The surface covered by the binder was an exposed β-strand flanked by short helices and loops, rich in leucine and edged with charged side chains. It belonged to the F-box/FBD/LRR-repeat protein At1g13570-like from Nicotiana, of which the sequence used may be a single domain.

Target sequence: MPQQEVSQNGQHEALNLVKLLSSLPEVRALILDGCSLKFLASSDVARRLSTMLNHLVNLEFYLFDFNDEDQICSLLCILRSCLNLKLLNLLLSRIKNGSRKVDLNQLKGQGCRIDELNNLQTLGIHRFHGSKVELRFVRLVLASAPILEKMTINVDEEVSERKATKISKIIGVFAYSRSALTQLICQKHQP

Starting minibinder, 63 residues: MKIKILEDDGDVKLAYYEIDDEIYYVFKTKDGTIKLELNKGNKKQLEKIKEFYRELKEAYKRR

The predicted pose of the binder on its target:
């Protein structure tokens, strides 16, 4: 009997956060650093987690990196597994360069919707850089969350004033027809 | 408010917070933090939380 059966359980089986969360229906909020999203990593083909996390109402991700396709896939997978989510907050990691080649192919189909966000009321994104991927994500949430009431986009302080103004106009266009959205904040960081 | 350090291996820490009626379990690692908020605690929860702590600890031994 070779020992490879013992040693080949990879990080996914050894770090089974999904199993923990599914066994704890009392968990209301999950707060992760973006690097910790790998503990939720599922197979590349999984659209959802193996178990729905219907008790989660708040998700917060700190140091989230839209240049990391694995983090994006994990985020979408989790969002599709949380039917009762009310609040999503992302604090973005600082992006060294306006890398723009991340492909959101998982957003194809019926115009890139997440049908499971029917209860989402609040979206916050902080340190927003206005990359194409970030803007597509905002559009995706706006298209997917019919009762979204509050959206806060805090533009990173390193973004120029001219680009921050452009971002605000783009976000305003995205949100123009959203009648449920009663509070839209798009600004640069204030201390 | 009740605060306890439940496990501390140097590389991975597990802390418990009880504030009002809410329970928090926090796993701290060098790669980041996982924080879970629950509405009520029980012994079955704690056993599962500690099992995940052991899985994290083993994962950091391999690194």
């Amino acid at each position: 009997m070779p020992q490879q059966e013992v040693s080949q359980n990879g990080q996914h089986e050894a770090l089974n956060l999904v199993k923990l969360l599914s066994s704890l229906p009392e968990v209301r909020a999950l707060i992760l650093d973006g690097c910790s999203l790998k503990f939720l990593a599922s197979s590349d083909v999984a659209r959802r987690l193996s178990t729905m996390l219907n008790h989660l109402v708040n998700l917060e991700f700190y140091l989230f990196d839209f240049n990391d396709e694995d983090q994006i896939c994990s985020l979408l997978c989790i969002l599709r597994s949380c039917l009762n989510l009310k609040l999503l907050n992302l604090l973005l990691s600082r992006i060294k360069n306006g890398s723009r080649k991340v492909d959101l192919n998982q957003l194809k189909g019926q115009g890139c919707r997440i049908d499971e966000l029917n209860n989402l009321q609040t979206l916050g994104i902080h340190r927003f850089h206005g990359s194409k991927v970030e803007l597509r994500f905002v559009r995706l949430v706006l298209a997917s969350a019919p009762i979204l009431e509050k959206m806060t986009i805090n533009v990173d302080e390193e973004v120029s004033e001219r680009k921050a103004t452009k971002i605000s106009k783009i976000i305003g266009v995205f949100a123009y027809s959203r009648s449920a959205l009663t509070q839209l904040i798009c600004q640069k960081h204030q201390p | 408010m009740k605060i306890k350090i439940l496990e501390d291996d140097g590389d991975v820490k597990l802390a418990y917070y009880e504030i009002d009626d809410e329970i928090y379990y926090v796993f701290k690692t060098k790669d980041g933090t996982i924080k879970l908020e629950l509405n009520k605690g029980n012994k079955k929860q704690l056993e599962k939380i500690k099992e995940f702590y052991r899985e994290l600890k083993e994962a950091y031994k391999r690194r």

In the starting model, the binder's fourth strand paired with the target strand running from R28 to D33, while the binder's helix lay across target L15, L17, L20 and L24. Nothing was measured at the bench: every structure and outcome described here came from computational prediction. In each round, mutations were made in the binder and compared with the parent, meaning the best design up to that point.

## Round 1: K48S and F52L

Both mutations fell in the binder's helix. K48 had rested against target S23 and L24 and hydrogen-bonded to the S23 backbone, while F52 had lain on target N16, L17 and L20.

The variant scored far below the parent and was dropped. S48 kept only the contact with L24, and L52 touched L17 and L20 but not N16. Binder Q45 and I49 also left L24, although new contacts formed with target E26 and L20. Shortening both side chains probably loosened the helix, but their effects could not be separated.

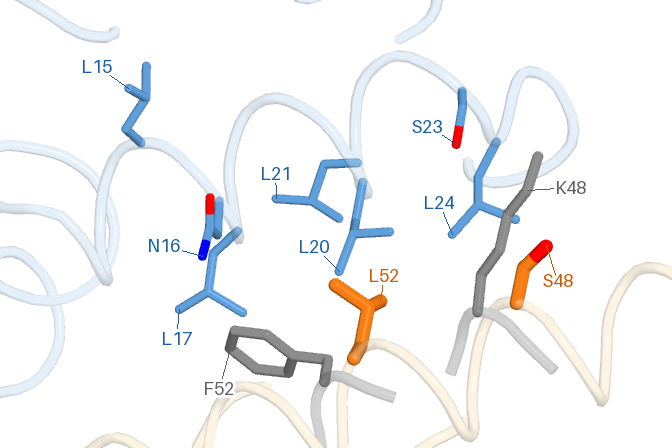
F52L and K48S near target N16, L17, L20, S23 and L24, with old side chains in gray, new ones in orange and target residues in blue. Each close-up shows one of several predicted models, with close polar atoms joined by dashes; only those that persist from model to model count as bonds in the text.

## Round 2: E51R and R62I

E51R reversed a charge on the binder's helix, and R62I replaced a charge near its end with a hydrophobic group. Neither original residue had a stable contact with the target.

The pair was predicted to be neutral, and the parent was retained. The new side chains did not engage the target either, which probably explained the tolerance.

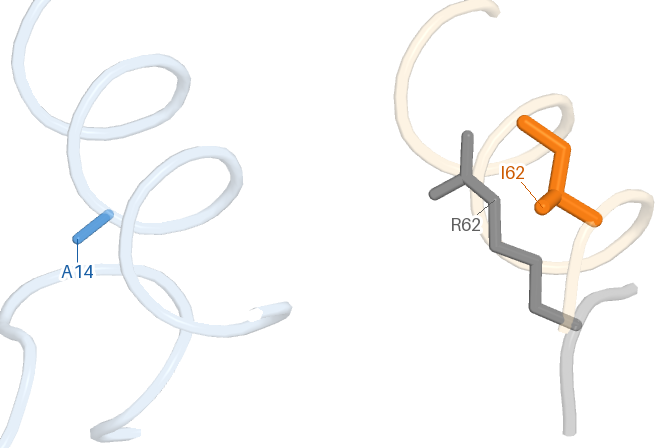
R62I shown with target A14.

## Round 3: K40H, N42Y and L56D

Binder K40 and N42 sat in the loop before the helix, where K40 had no lasting target contact and N42 only grazed target E26. L56, in the helix, had leaned on target L15.

Predicted affinity fell sharply, and the variant was discarded. The model could not place it reliably on the target. Aspartate is costly to bury against leucine and is a poor helix former, so L56D was a plausible cause, though the loop mutations may have contributed.

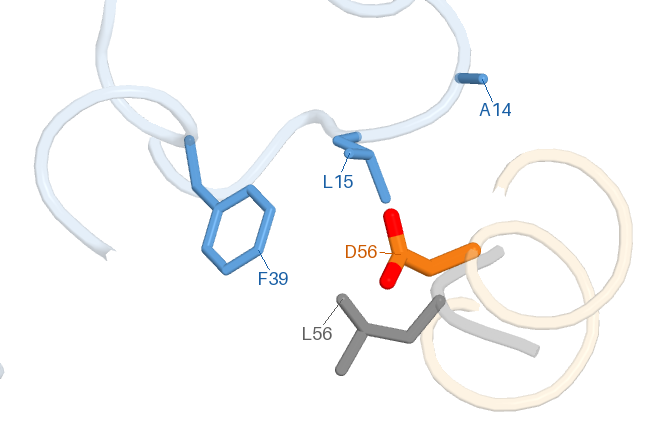
L56D near target A14, L15 and F39, with the variant superimposed on the parent's pose.

## Round 4: L36I, E51L and F52D

Binder L36, on the fourth strand, had touched target V27. In the helix, E51 had no regular partner, and F52 had covered target N16, L17 and L20.

This combination was predicted to be deleterious and was not kept. The binder adopted a different pose, in which I36 met target L17, L20, L30 and L32 and paired its backbone with I31. Neither L51 nor D52 held on to the target. Replacing an aromatic ring with a charge may have displaced the helix from the leucines, so the new contacts of I36 were no evidence that isoleucine was an improvement.

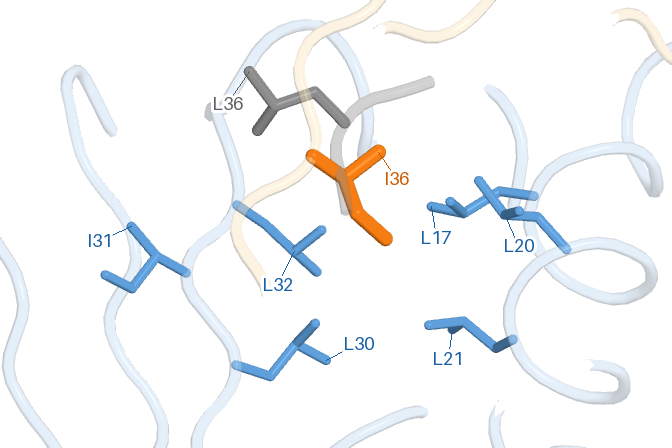
L36I among target L17, L20, L30, I31 and L32, with the parent superimposed on the variant's pose.

## Round 5: T33S and Q45R

Binder T33, on the fourth strand, had hydrogen-bonded with target D33, including a backbone-to-backbone link. Q45, early in the helix, had lain against target L24.

The variant scored below the parent, which stayed in place. S33 kept a hydrogen bond to D33 but lost the backbone pairing, and R45 touched target E26 instead of L24. Either loss could have mattered, and bringing arginine near a glutamate apparently did not compensate.

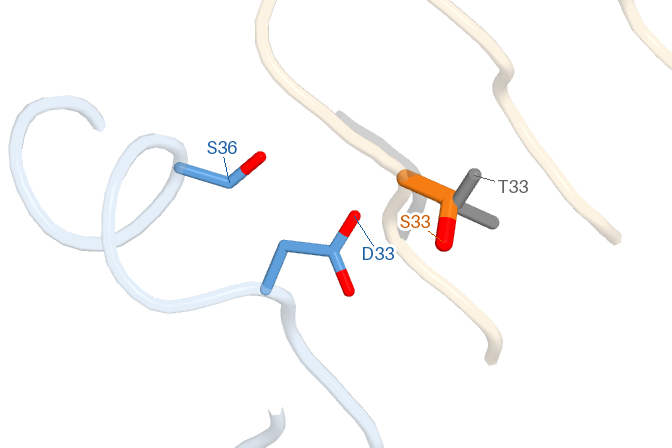
T33S beside target D33 and S36.

## Round 6: G32R, L38N and F52W

On the binder's fourth strand, G32 had brushed target D33 and S36, and L38 had nestled against E26 and V27. Helix residue F52 had sat on target N16, L17 and L20.

The mutations were predicted to be strongly deleterious, and none was carried forward. No dependable pose emerged. Arginine may have crowded the space left by glycine, asparagine removed a hydrophobic contact, and tryptophan may have been too bulky, but the round could not distinguish these explanations.

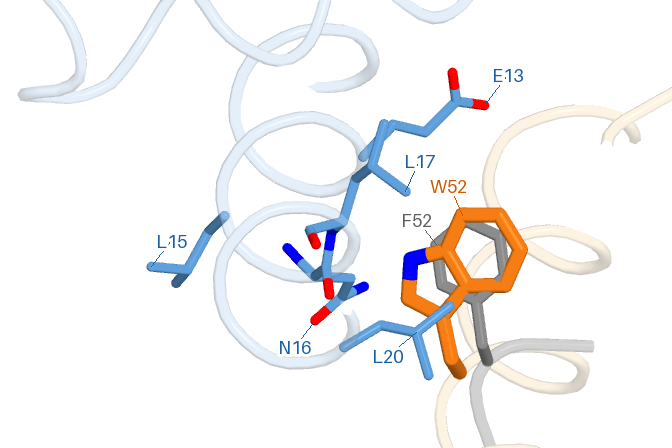
F52W with target L15, N16, L17 and L20.

## Round 7: K40N and K48Y

Binder loop residue K40 had made no persistent contact. Helix residue K48 had touched target S23 and L24, with a hydrogen bond to the S23 backbone.

Predicted affinity was essentially unchanged, so the parent remained. N40 made marginal contact with target E26, and Y48 covered S23 and L24 without the hydrogen bond. That bond therefore seemed dispensable when a large side chain still occupied the site.

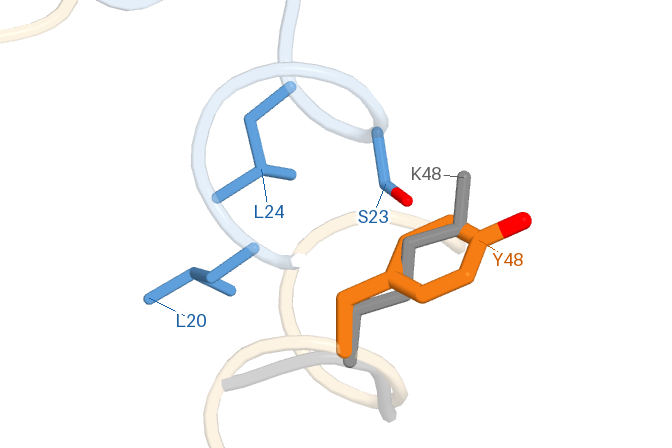
K48Y beside target L20, S23 and L24.

## Round 8: D31Q and I34R

Binder D31, in the loop before the fourth strand, had formed a salt bridge with target K38. On the strand, I34 had fitted against target L17, L32 and F39.

The variant scored far below the parent and was set aside. Its position on the target was uncertain. Forcing arginine into a hydrophobic cluster was a likely penalty, although the simultaneous removal of D31's charge could also have counted.

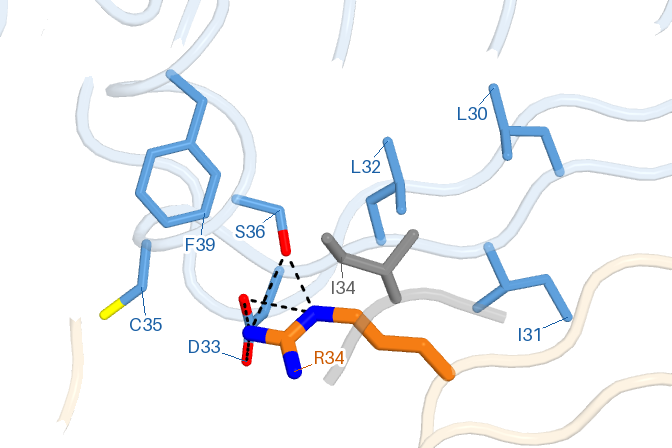
I34R near target L30, L32, D33 and F39.

## Round 9: L36I

Binder L36, which had contacted target V27 from the fourth strand, was changed alone to its isomer isoleucine.

The swap was predicted to be neutral and was not adopted. I36 still touched V27, suggesting that either shape could supply this contact in the starting design.

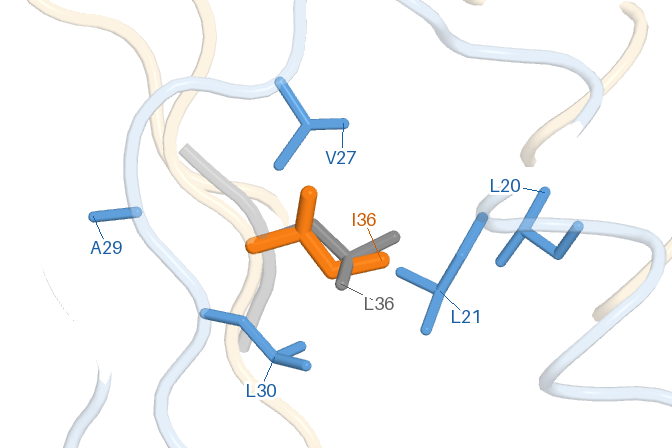
L36I with target L20, L21, V27 and L30.

## Round 10: E22Y and T33S

Binder E22, on the third strand, had formed a salt bridge with target R28. T33 had been hydrogen-bonded to target D33, partly through backbone pairing.

Predicted affinity rose, and this variant became the parent. Y22 lay against R28, while binder E37 took over the salt bridge. S33 kept a hydrogen bond to D33 without the backbone pairing, as in round 5. Arginine's flat guanidinium group sits well against aromatic rings, so R28 may have benefited from having both a ring and a counter-charge. Neither mutation was tested alone, however.

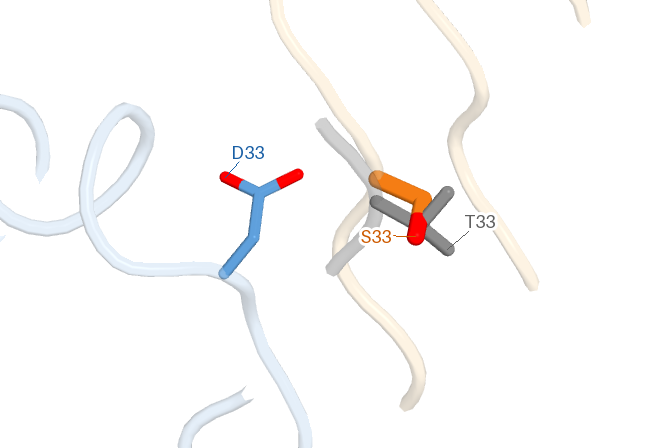
T33S next to target D33.

## Round 11: L38F

Binder L38, toward the end of the fourth strand, had touched target E26 and V27. Phenylalanine offered a larger, flatter hydrophobic side chain.

The mutation was predicted to be beneficial and joined the parent. F38 kept both contacts and also reached target L24. Binder Y22 gained a hydrogen bond to R28, while binder N39 lost a backbone hydrogen bond with E26. The gain could be assigned to this single mutation, and it probably came from fuller coverage of the hydrophobic surface around L24 and V27.

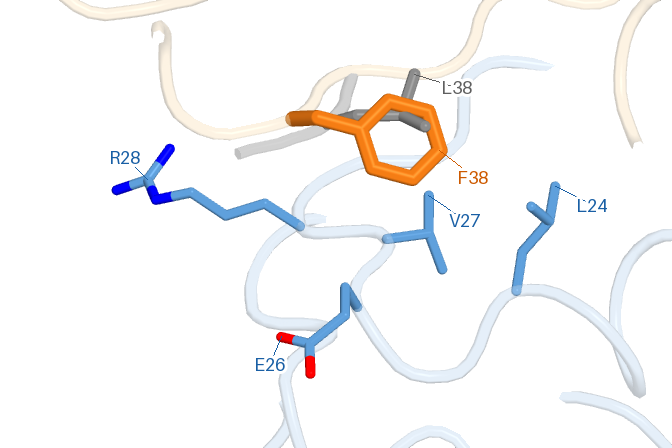
L38F among target L24, E26, V27 and R28.

## Round 12: M1P, I19L and E55K

Binder M1, at the N-terminus, and I19, on the second strand, had no steady partners on the target. Helix residue E55 had formed a salt bridge with target K19.

The variant scored above the parent and replaced it, carrying all three mutations forward. P1 and L19 stayed out of the interface, while K55 gave up the salt bridge and rested on target L15. Binder F52 also reached L15, K44 formed a salt bridge with target E26, and Q45 met L24 as K48 left it. The helix may have settled more favorably, helped by lysine's long hydrocarbon stem, but indirect effects of the other mutations could not be excluded.

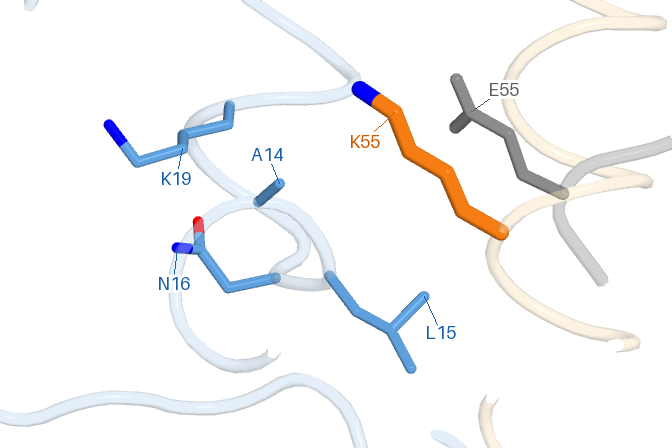
E55K near target A14, L15, N16 and K19.

## Round 13: L36V and N42Q

In this parent, binder L36 touched target L30 as well as V27. Loop residue N42 hydrogen-bonded to target E26.

Predicted affinity fell steeply, and the parent was kept. Q42 preserved the hydrogen bond and pressed against E26, but V36 no longer reached L30. Binder D31 lost its backbone pairing with target C35, Q45 left L24 and F52 left L15, although K55 gained L20. The shorter valine was the likelier cause, since it may have left a gap in the interface.

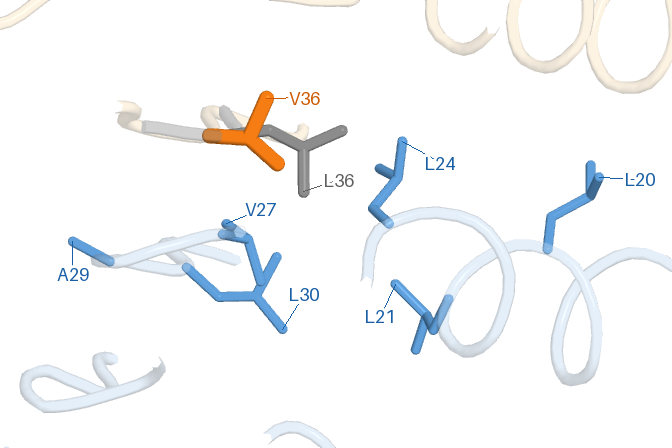
L36V with target L20, L24, V27 and L30.

## Round 14: L36I

The mutation from round 9 was now made in the current parent, where binder L36 spanned target V27 and L30.

It was predicted to be strongly deleterious and was rejected. Like valine, I36 kept V27 but missed L30. Binder I34 and F52 lost target L40, and K44 lost its salt bridge with E26. Isoleucine and valine branch closer to the backbone than leucine does, which probably mattered once the fit included L30. A conservative swap could thus be neutral in one background and costly in another.

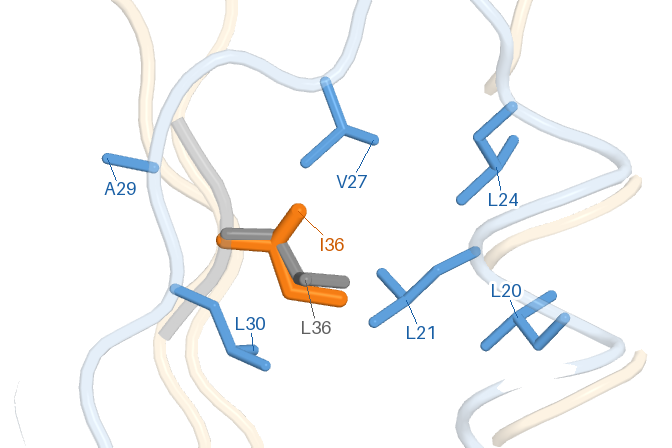
L36I amid target L21, L24, V27 and L30.

## Round 15: E37R

Binder E37, on the fourth strand, had paired its backbone with target R28 and A29, touched both residues and formed a salt bridge with R28.

The charge reversal scored far below the parent and was not retained. R37 kept the backbone bonds and the A29 contact but lost the side-chain interactions with R28, and binder Y22 no longer lay against that arginine. Other contacts shifted around binder D31, S33 and I34. Repulsion between the arginines was the likely cause, and continued strand pairing did not offset it.

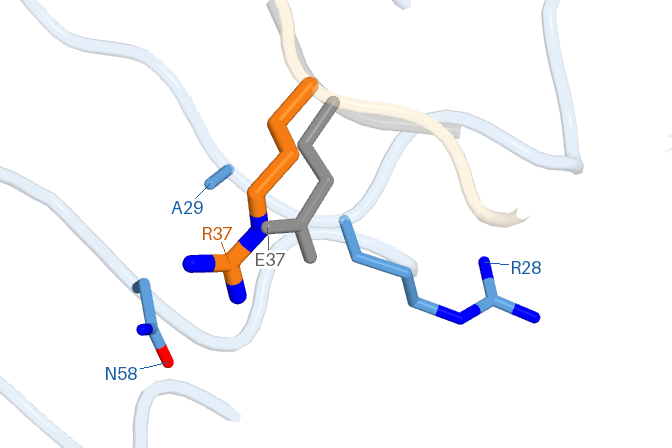
E37R beside target R28 and A29.

## The overall design

The best design came from round 12 and carried M1P, I19L, E22Y, T33S, L38F and E55K. It scored far above the starting binder, with a confidently predicted interface.

Final sequence: PKIKILEDDGDVKLAYYELDDYIYYVFKTKDGSIKLEFNKGNKKQLEKIKEFYRKLKEAYKRR

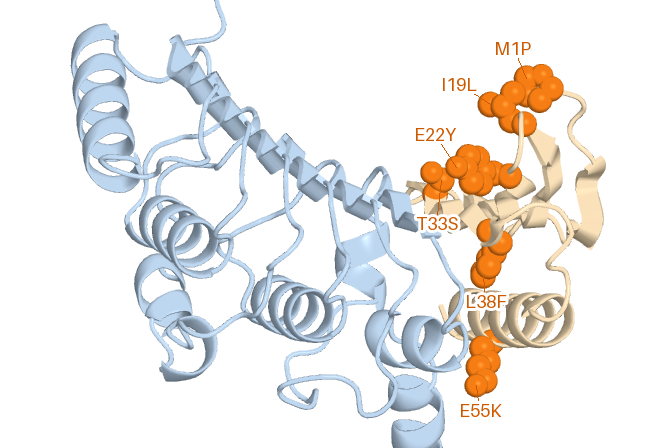
The final complex, with the target in pale blue, the binder in pale orange and side chains that differ from the start as orange spheres.

The predictions favored a binder strand paired with the target's exposed strand, through binder S33, K35 and E37, with hydrophobic side chains in between. These were I34 against target L32 and L40, leucine specifically at 36 to reach V27 and L30, and phenylalanine at 38 to cover L24 and V27. Target R28 was best served by an acid at binder position 37, with tyrosine at 22 alongside. In the favored helix, F52 lay on target L15, L20 and L40, with K55 also on L15 and Q45 and I49 on L24, while nearby N42 and K44 supplied polar partners for E26.

The clearest things to avoid in this final background were a positive charge at binder position 37 and a β-branched residue at 36. The predictions also disfavored variants with a charge at 34 or 56, a small polar residue at 38 or a replacement for F52, although those changes were only seen in combination with others.